A tryptophan on a β-strand is the landmark of this site on a DUF985 domain-containing protein from Paracoccaceae. Around it lie other hydrophobic side chains, a histidine and several acidic residues. The binder is a nanobody (VHH), with residues numbered sequentially along the chain rather than by an antibody scheme. All structures here are models, and every effect on binding is calculated, not measured.

Target sequence: MTPTPEHYIKALNLEPHAEGGWYNRKWREDDGTERGSASAIYYLLEEGQKSAWHRNTFAEMWLWHAGHPLIIETCSDQDGPVSRQTVDQLHPQGFVAKDLWQTARPVSGWTLVTCVVSPGFDVSGWELAPEGWAPSAGLKA

Starting nanobody: DVQLVESGGGLVQPGGSLRLSCAASESLSSIKFMAWYRQGPGEQRELVAVISRGAVTMYADSVKGRFTISRDNAKNMVYLLMSNLRPEDTAVYYCNRTNQEPWGQGTQVTVSS

A model of the two together, with the target as the first chain:
Amino acid sequence: MTPTPEHYIKALNLEPHAEGGWYNRKWREDDGTERGSASAIYYLLEEGQKSAWHRNTFAEMWLWHAGHPLIIETCSDQDGPVSRQTVDQLHPQGFVAKDLWQTARPVSGWTLVTCVVSPGFDVSGWELAPEGWAPSAGLKA
Amino acid sequence: DVQLVESGGGLVQPGGSLRLSCAASESLSSIKFMAWYRQGPGEQRELVAVISRGAVTMYADSVKGRFTISRDNAKNMVYLLMSNLRPEDTAVYYCNRTNQEPWGQGTQVTVSS
Repeated sequence: MTPTPEHYIKALNLEPHAEGGWYNRKWREDDGTERGSASAIYYLLEEGQKSAWHRNTFAEMWLWHAGHPLIIETCSDQDGPVSRQTVDQLHPQGFVAKDLWQTARPVSGWTLVTCVVSPGFDVSGWELAPEGWAPSAGLKA
Repeated sequence: DVQLVESGGGLVQPGGSLRLSCAASESLSSIKFMAWYRQGPGEQRELVAVISRGAVTMYADSVKGRFTISRDNAKNMVYLLMSNLRPEDTAVYYCNRTNQEPWGQGTQVTVSS
């Protein structure tokens, strides 16, 4: 039986994420600081969902697990060129440096990933782009 | 521009509760995200809670389990219910459309015995 998004949502106890999609935090490395040295979530995007444009004061790795390929787009500012990574079964690791604007969406269907961040995630280091915000520049050639 | 007016702050003892209100000058129903921020003395303004149009919420770890953000799109109001308040929650609290000008004047919360 091929797992569906609903199967993963139930099995992994995923909840809606304000950025979009579904998540559950499964791990945080406690190093005595409020945020910890790293944390990880499962993250699922269904068809038509995306990780809204946001930026973080921490670095992030996207690790593909299942479903369809995921496109990750980044830019340093609204006027700068957009860079694109695709993560999939053959190339499962994507990296986003701190302070880059980023968004992600499945190429088609749905995608399940793990997102690992360092230092650990907290909303104090997370900034959603304003409503209507999008890069004005096209993809980097 | 959306004008935002915060209210409901005050002096409260540790362990107490307050409900902050934010009145918006325009309909919230088209605004994807609303948030509460706070700024303590000598500190940077920090995000405390965010709520999407679909009522999906996220919180800073320092307030999770104690604060609840909500929105009433029909009344153009955003709320922050704060419980089990601690001295470190002392700050000026602001609501916003996720870090966009203009900011309101904020409402002062002081937690002190």

In the starting model, the nanobody's L47, V50 and M58 gather on that tryptophan, target W126. CDR2 also covers the target's P16, H17 and A18, while CDR1 and CDR3 meet the stretch from E127 to E131. Each variant is compared with the parent, meaning the best design so far.

## Variant 1: V56Q

With V56Q, computed binding goes down. In the parent, this CDR2 valine rests against target P16, H17 and A18, whereas the glutamine variant cannot be placed on the target with confidence. A longer, flexible side chain with a polar tip may suit this patch poorly, though there are no reliable new contacts to confirm that. Valine stays.

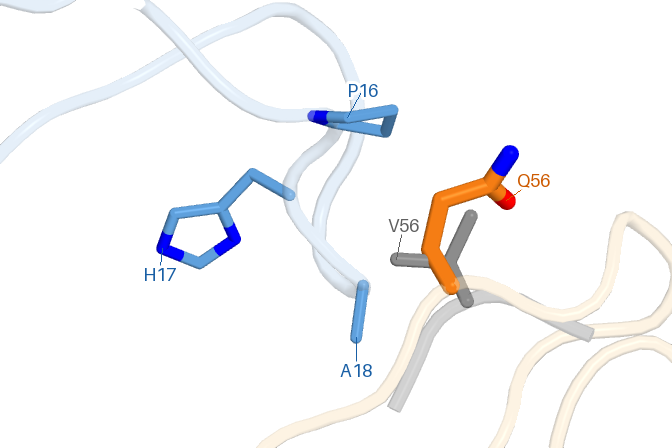
V56Q beside target P16, H17 and A18, with the old side chain in gray, the new one in orange and target residues in blue. Here and below, any dashes link polar atoms that lie close in one sampled model; only those that persist from model to model count as bonds in the text.

## Variant 2: Y59R

Y59R is predicted to be tolerated. The CDR2 tyrosine only grazes target V123, and arginine does the same. The added positive charge finds no partner on the target, and the parent is unchanged.

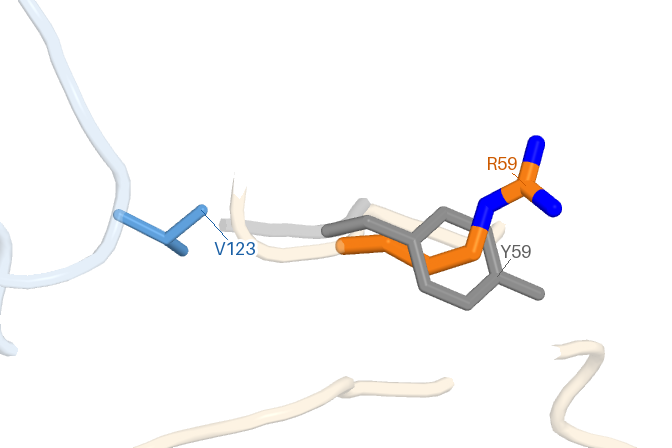
Y59R with target V123.

## Variant 3: V56I

Computed binding holds steady with V56I. Isoleucine is nonpolar and β-branched like valine, and it lies against the same target residues, P16, H17 and A18. Its extra carbon appears to fit without adding anything useful, so the substitution is not kept.

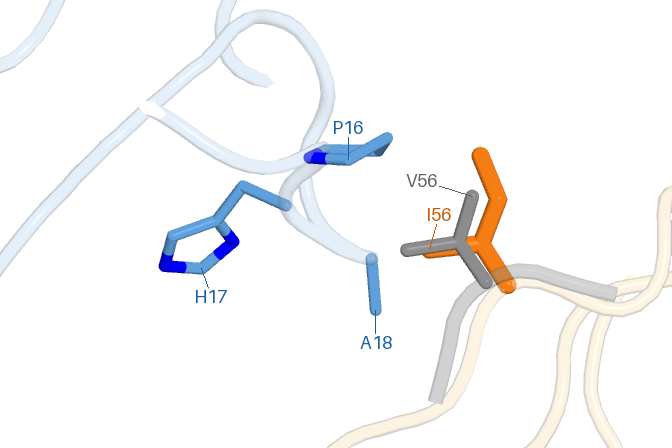
V56I next to target P16, H17 and A18.

## Variant 4: M58E

M58E is predicted to be damaging. This CDR2 methionine sits in the middle of the interface, against target H17, A18, F121, V123 and W126. With glutamate, the model finds no convincing arrangement of the complex. A likely reason is that a carboxylate would give up its surrounding water to enter a largely hydrophobic pocket. Methionine is retained.

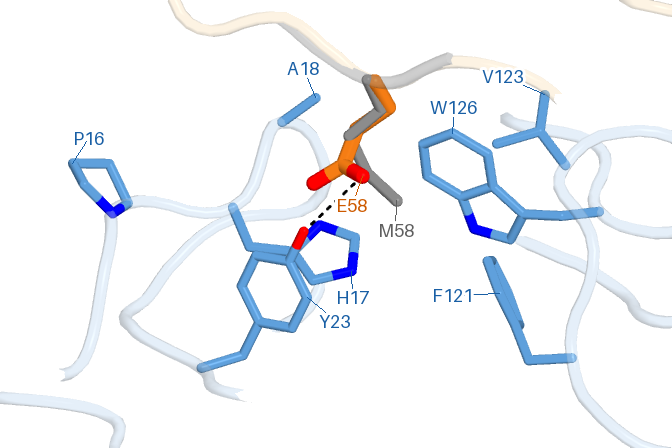
M58E among target residues including H17, A18, Y23, F121, V123 and W126.

## Variant 5: Y59F

Y59F leaves computed binding about where it was. Phenylalanine keeps the ring, drops the hydroxyl and brushes target V123 as lightly as tyrosine does. The hydroxyl seems to contribute little to the interface, and the starting design remains the parent.

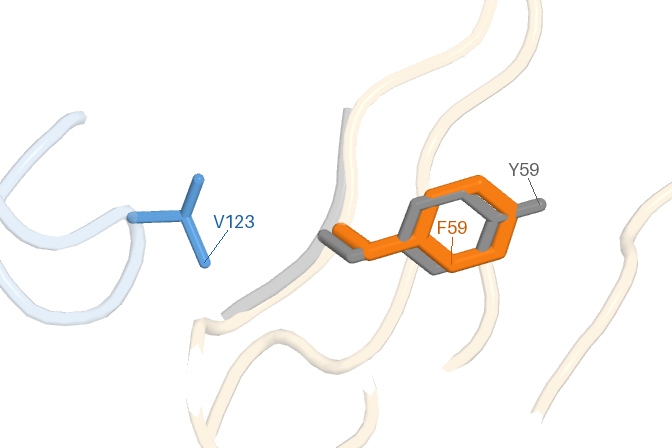
Y59F shown with target V123.

## Variant 6: F33H

Computed binding goes up with F33H. The CDR1 phenylalanine lies against target A18 and L128. Histidine keeps the contact with L128 and forms a hydrogen bond to the backbone of A18. Its ring still offers the leucine a flat face, but also carries nitrogens that can engage an exposed peptide group, which plausibly explains the gain. This variant becomes the parent.

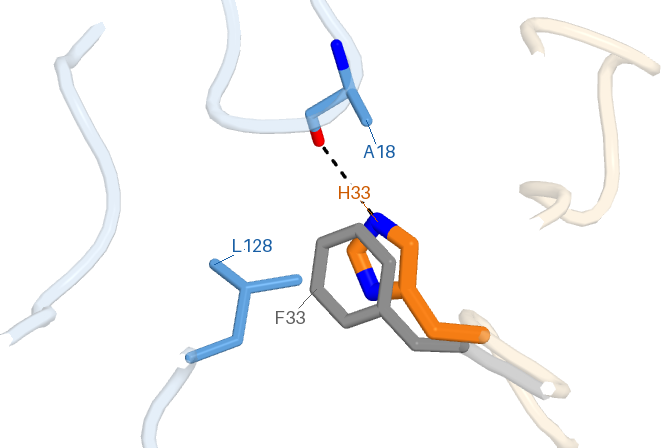
F33H with target A18 and L128.

## Variant 7: N99S

On the F33H parent, N99S is predicted to be neutral. The CDR3 asparagine makes a hydrogen bond to target E127, while the shorter serine simply rests against that glutamate. Elsewhere, the nanobody's L47 picks up contact with target V123. These changes may offset one another, and the parent keeps its asparagine.

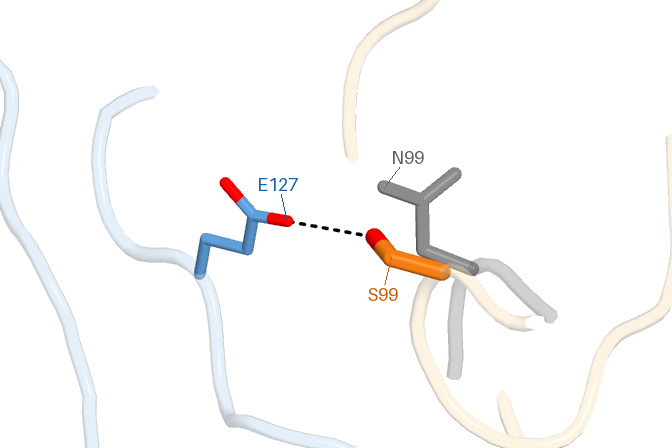
N99S beside target E127.

## Variant 8: Y59Q

Y59Q makes no appreciable difference to computed binding. Glutamine, like tyrosine, makes only glancing contact with target V123. Even the aromatic ring appears dispensable for the interface, but removing it brings no benefit, so tyrosine stays.

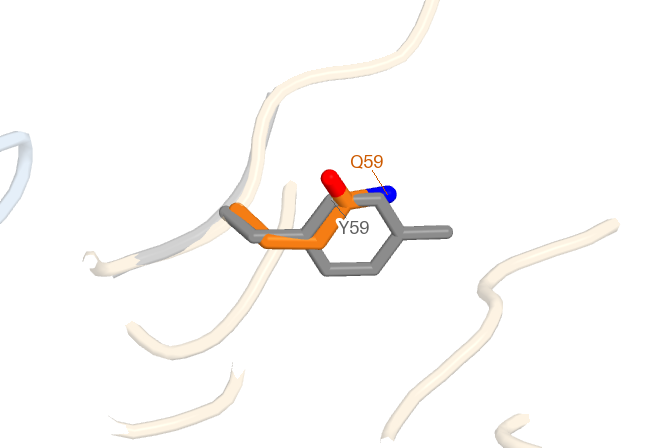
Y59Q, with no target residue near enough to be drawn.

## Variant 9: M58Y

With M58Y, computed binding goes down sharply. In the current parent, methionine nestles against target H17, A18, F121 and V123, and the tyrosine variant yields no trustworthy model of the complex. A broad, rigid ring probably cannot follow a space that a slender, flexible chain can. Taken with M58E, this suggests that both shape and nonpolar character matter here. The substitution is dropped.

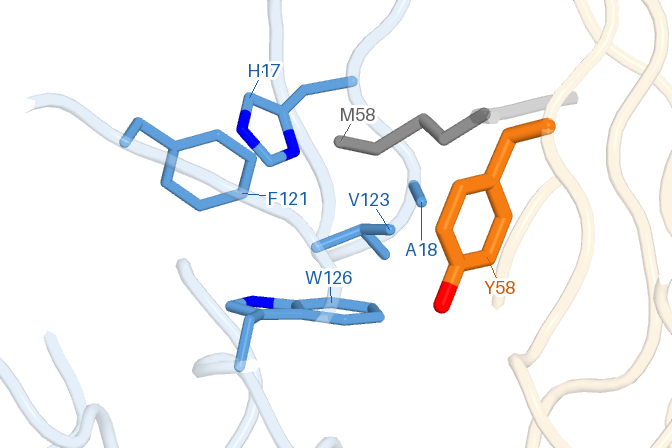
M58Y amid target H17, A18, F121, V123 and W126.

## Variant 10: N99H

N99H is predicted to be tolerated. Asparagine's hydrogen bond to target E127 is lost, and histidine scarcely reaches the glutamate. The nanobody's L47 again gains contact with target V123. In this parent, then, the hydrogen bond can apparently go at little net cost. The variant is not carried forward.

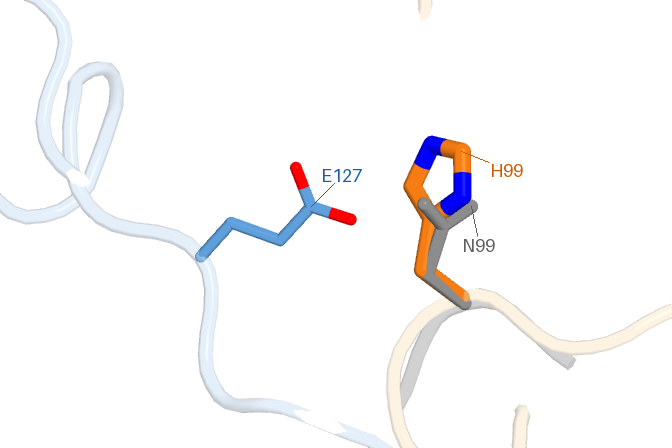
N99H near target E127.

## Variant 11: S30G

Computed binding is essentially unchanged by S30G. This CDR1 position only skims target E131, with or without a side chain. Glycine allows a loop more freedom, but that brings no evident advantage at the rim of the interface, and serine remains.

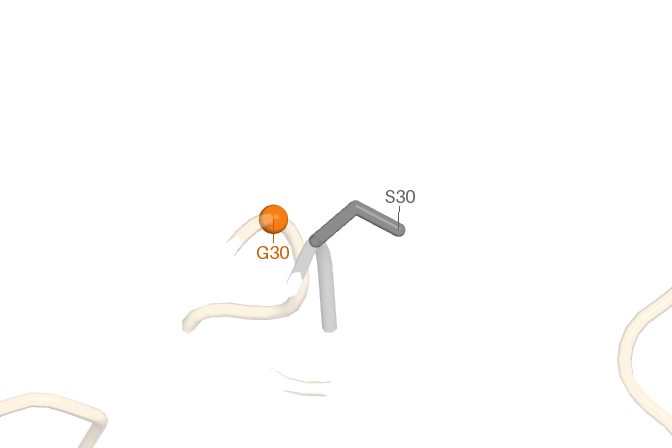
S30G, where no target residue lies close enough to be shown.

## Variant 12: I31V

The neighboring CDR1 substitution, I31V, is predicted to be neutral. Isoleucine and valine both have marginal contact with target E131, so trimming a carbon takes little from the interface. The nanobody's L47 gains contact with target V123 here too, without an overall benefit. The parent still carries F33H alone.

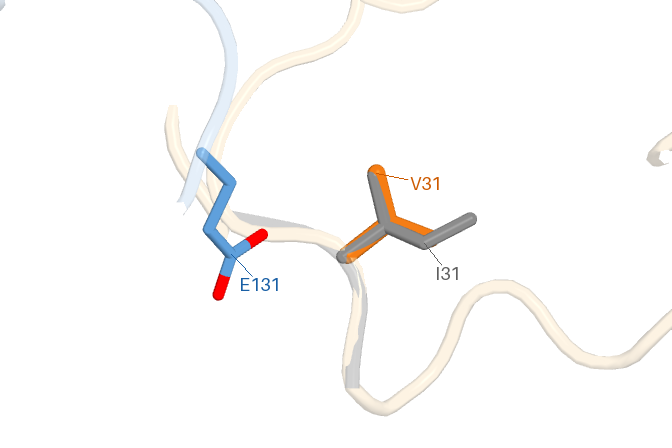
I31V with target E131.

## Variant 13: Y59K

For Y59K, computed binding stays level. Lysine has the same faint contact with target V123 as tyrosine. Aromatic, neutral polar and positively charged side chains all behave alike at position 59, as expected for a residue that hardly engages the target. Tyrosine is kept.

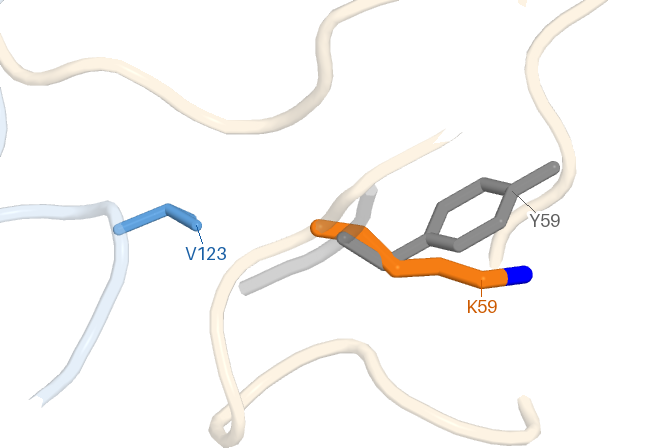
Y59K alongside target V123.

## Variant 14: V56P

V56P is predicted to be advantageous. Valine touches target P16, H17 and A18, whereas proline touches only P16, and the surrounding interface shifts. The nanobody's H33 and S52 now press on target A18, and L47 meets target V123. Meanwhile, the nanobody's M58 leaves A18, and K32 loses both its backbone hydrogen bond and its packing with target E131.

With gains and losses mixed, the contacts alone do not explain the result. Proline restricts the backbone and may hold CDR2 in a shape that seats its neighbors better, which isoleucine and glutamine would not do. The parent becomes F33H+V56P.

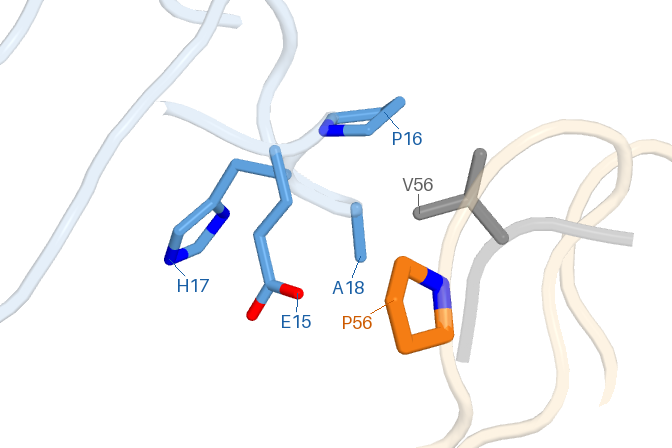
V56P facing target E15, P16, H17 and A18.

## Variant 15: N99S

When N99S is made on the F33H+V56P parent, computed binding goes up. Asparagine here is hydrogen-bonded to target E127 and lies against both E127 and P130. Serine gives up P130 but keeps the hydrogen bond and the packing with E127, and the nanobody's adjacent T98 gains a hydrogen bond to the backbone of target A129. The smaller side chain may let CDR3 settle closer to the target.

The same substitution is neutral before V56P is present, so a result obtained on one parent need not hold on another. This time serine is kept.

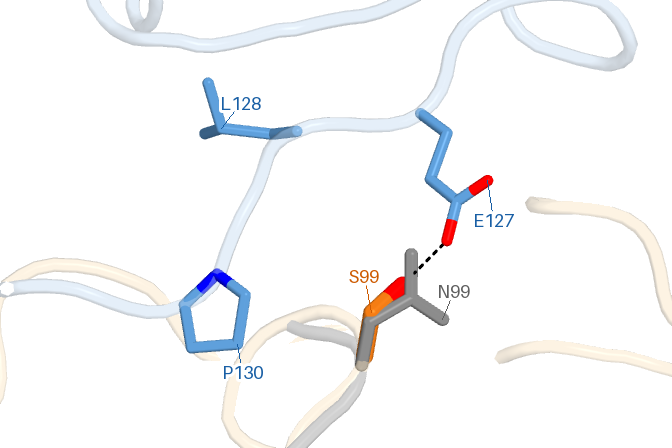
N99S with target E127, L128 and P130.

## What the predictions favor

The best design is F33H+V56P+N99S. Its computed binding is far better than that of the starting nanobody, and its interface is modelled with confidence.

Final nanobody: DVQLVESGGGLVQPGGSLRLSCAASESLSSIKHMAWYRQGPGEQRELVAVISRGAPTMYADSVKGRFTISRDNAKNMVYLLMSNLRPEDTAVYYCNRTSQEPWGQGTQVTVSS

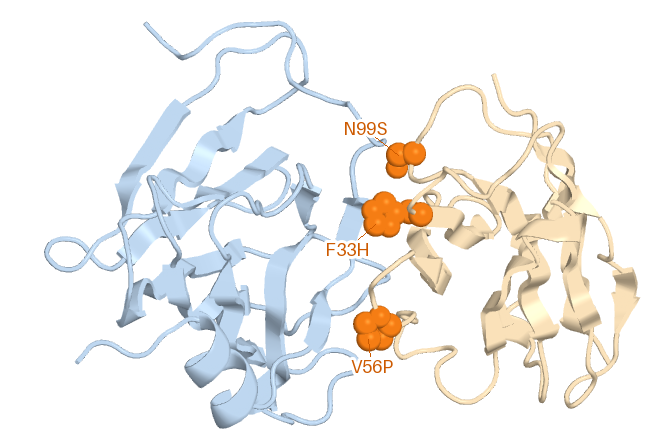
The whole final complex, with the target in pale blue, the nanobody in pale orange and the side chains that differ from the start as orange spheres.

The predictions favor a hydrophobic center, with the nanobody's L47, V50 and M58 around target W126. Position 58 also reaches target H17, F121 and V123 and is best left as a flexible, nonpolar methionine. Positions 47 and 50 are not varied, so their role is inferred from contacts alone.

Around that center, the models prefer compact side chains. Histidine at position 33 lies against target A18 and L128 and can offer a hydrogen bond, although its bond to A18 is not seen in the final model. At position 56, proline against target P16 does better than valine or isoleucine. With that proline in place, serine at position 99 suits target E127, while the nanobody's T98 engages target L128 and the backbone of A129.

Positions 30, 31 and 59 are peripheral, and the substitutions tried there offer no predicted gain. The changes to avoid are those predicted to upset the CDR2 contact surface: a long polar side chain such as glutamine at position 56, and a negative charge or a bulky ring at position 58.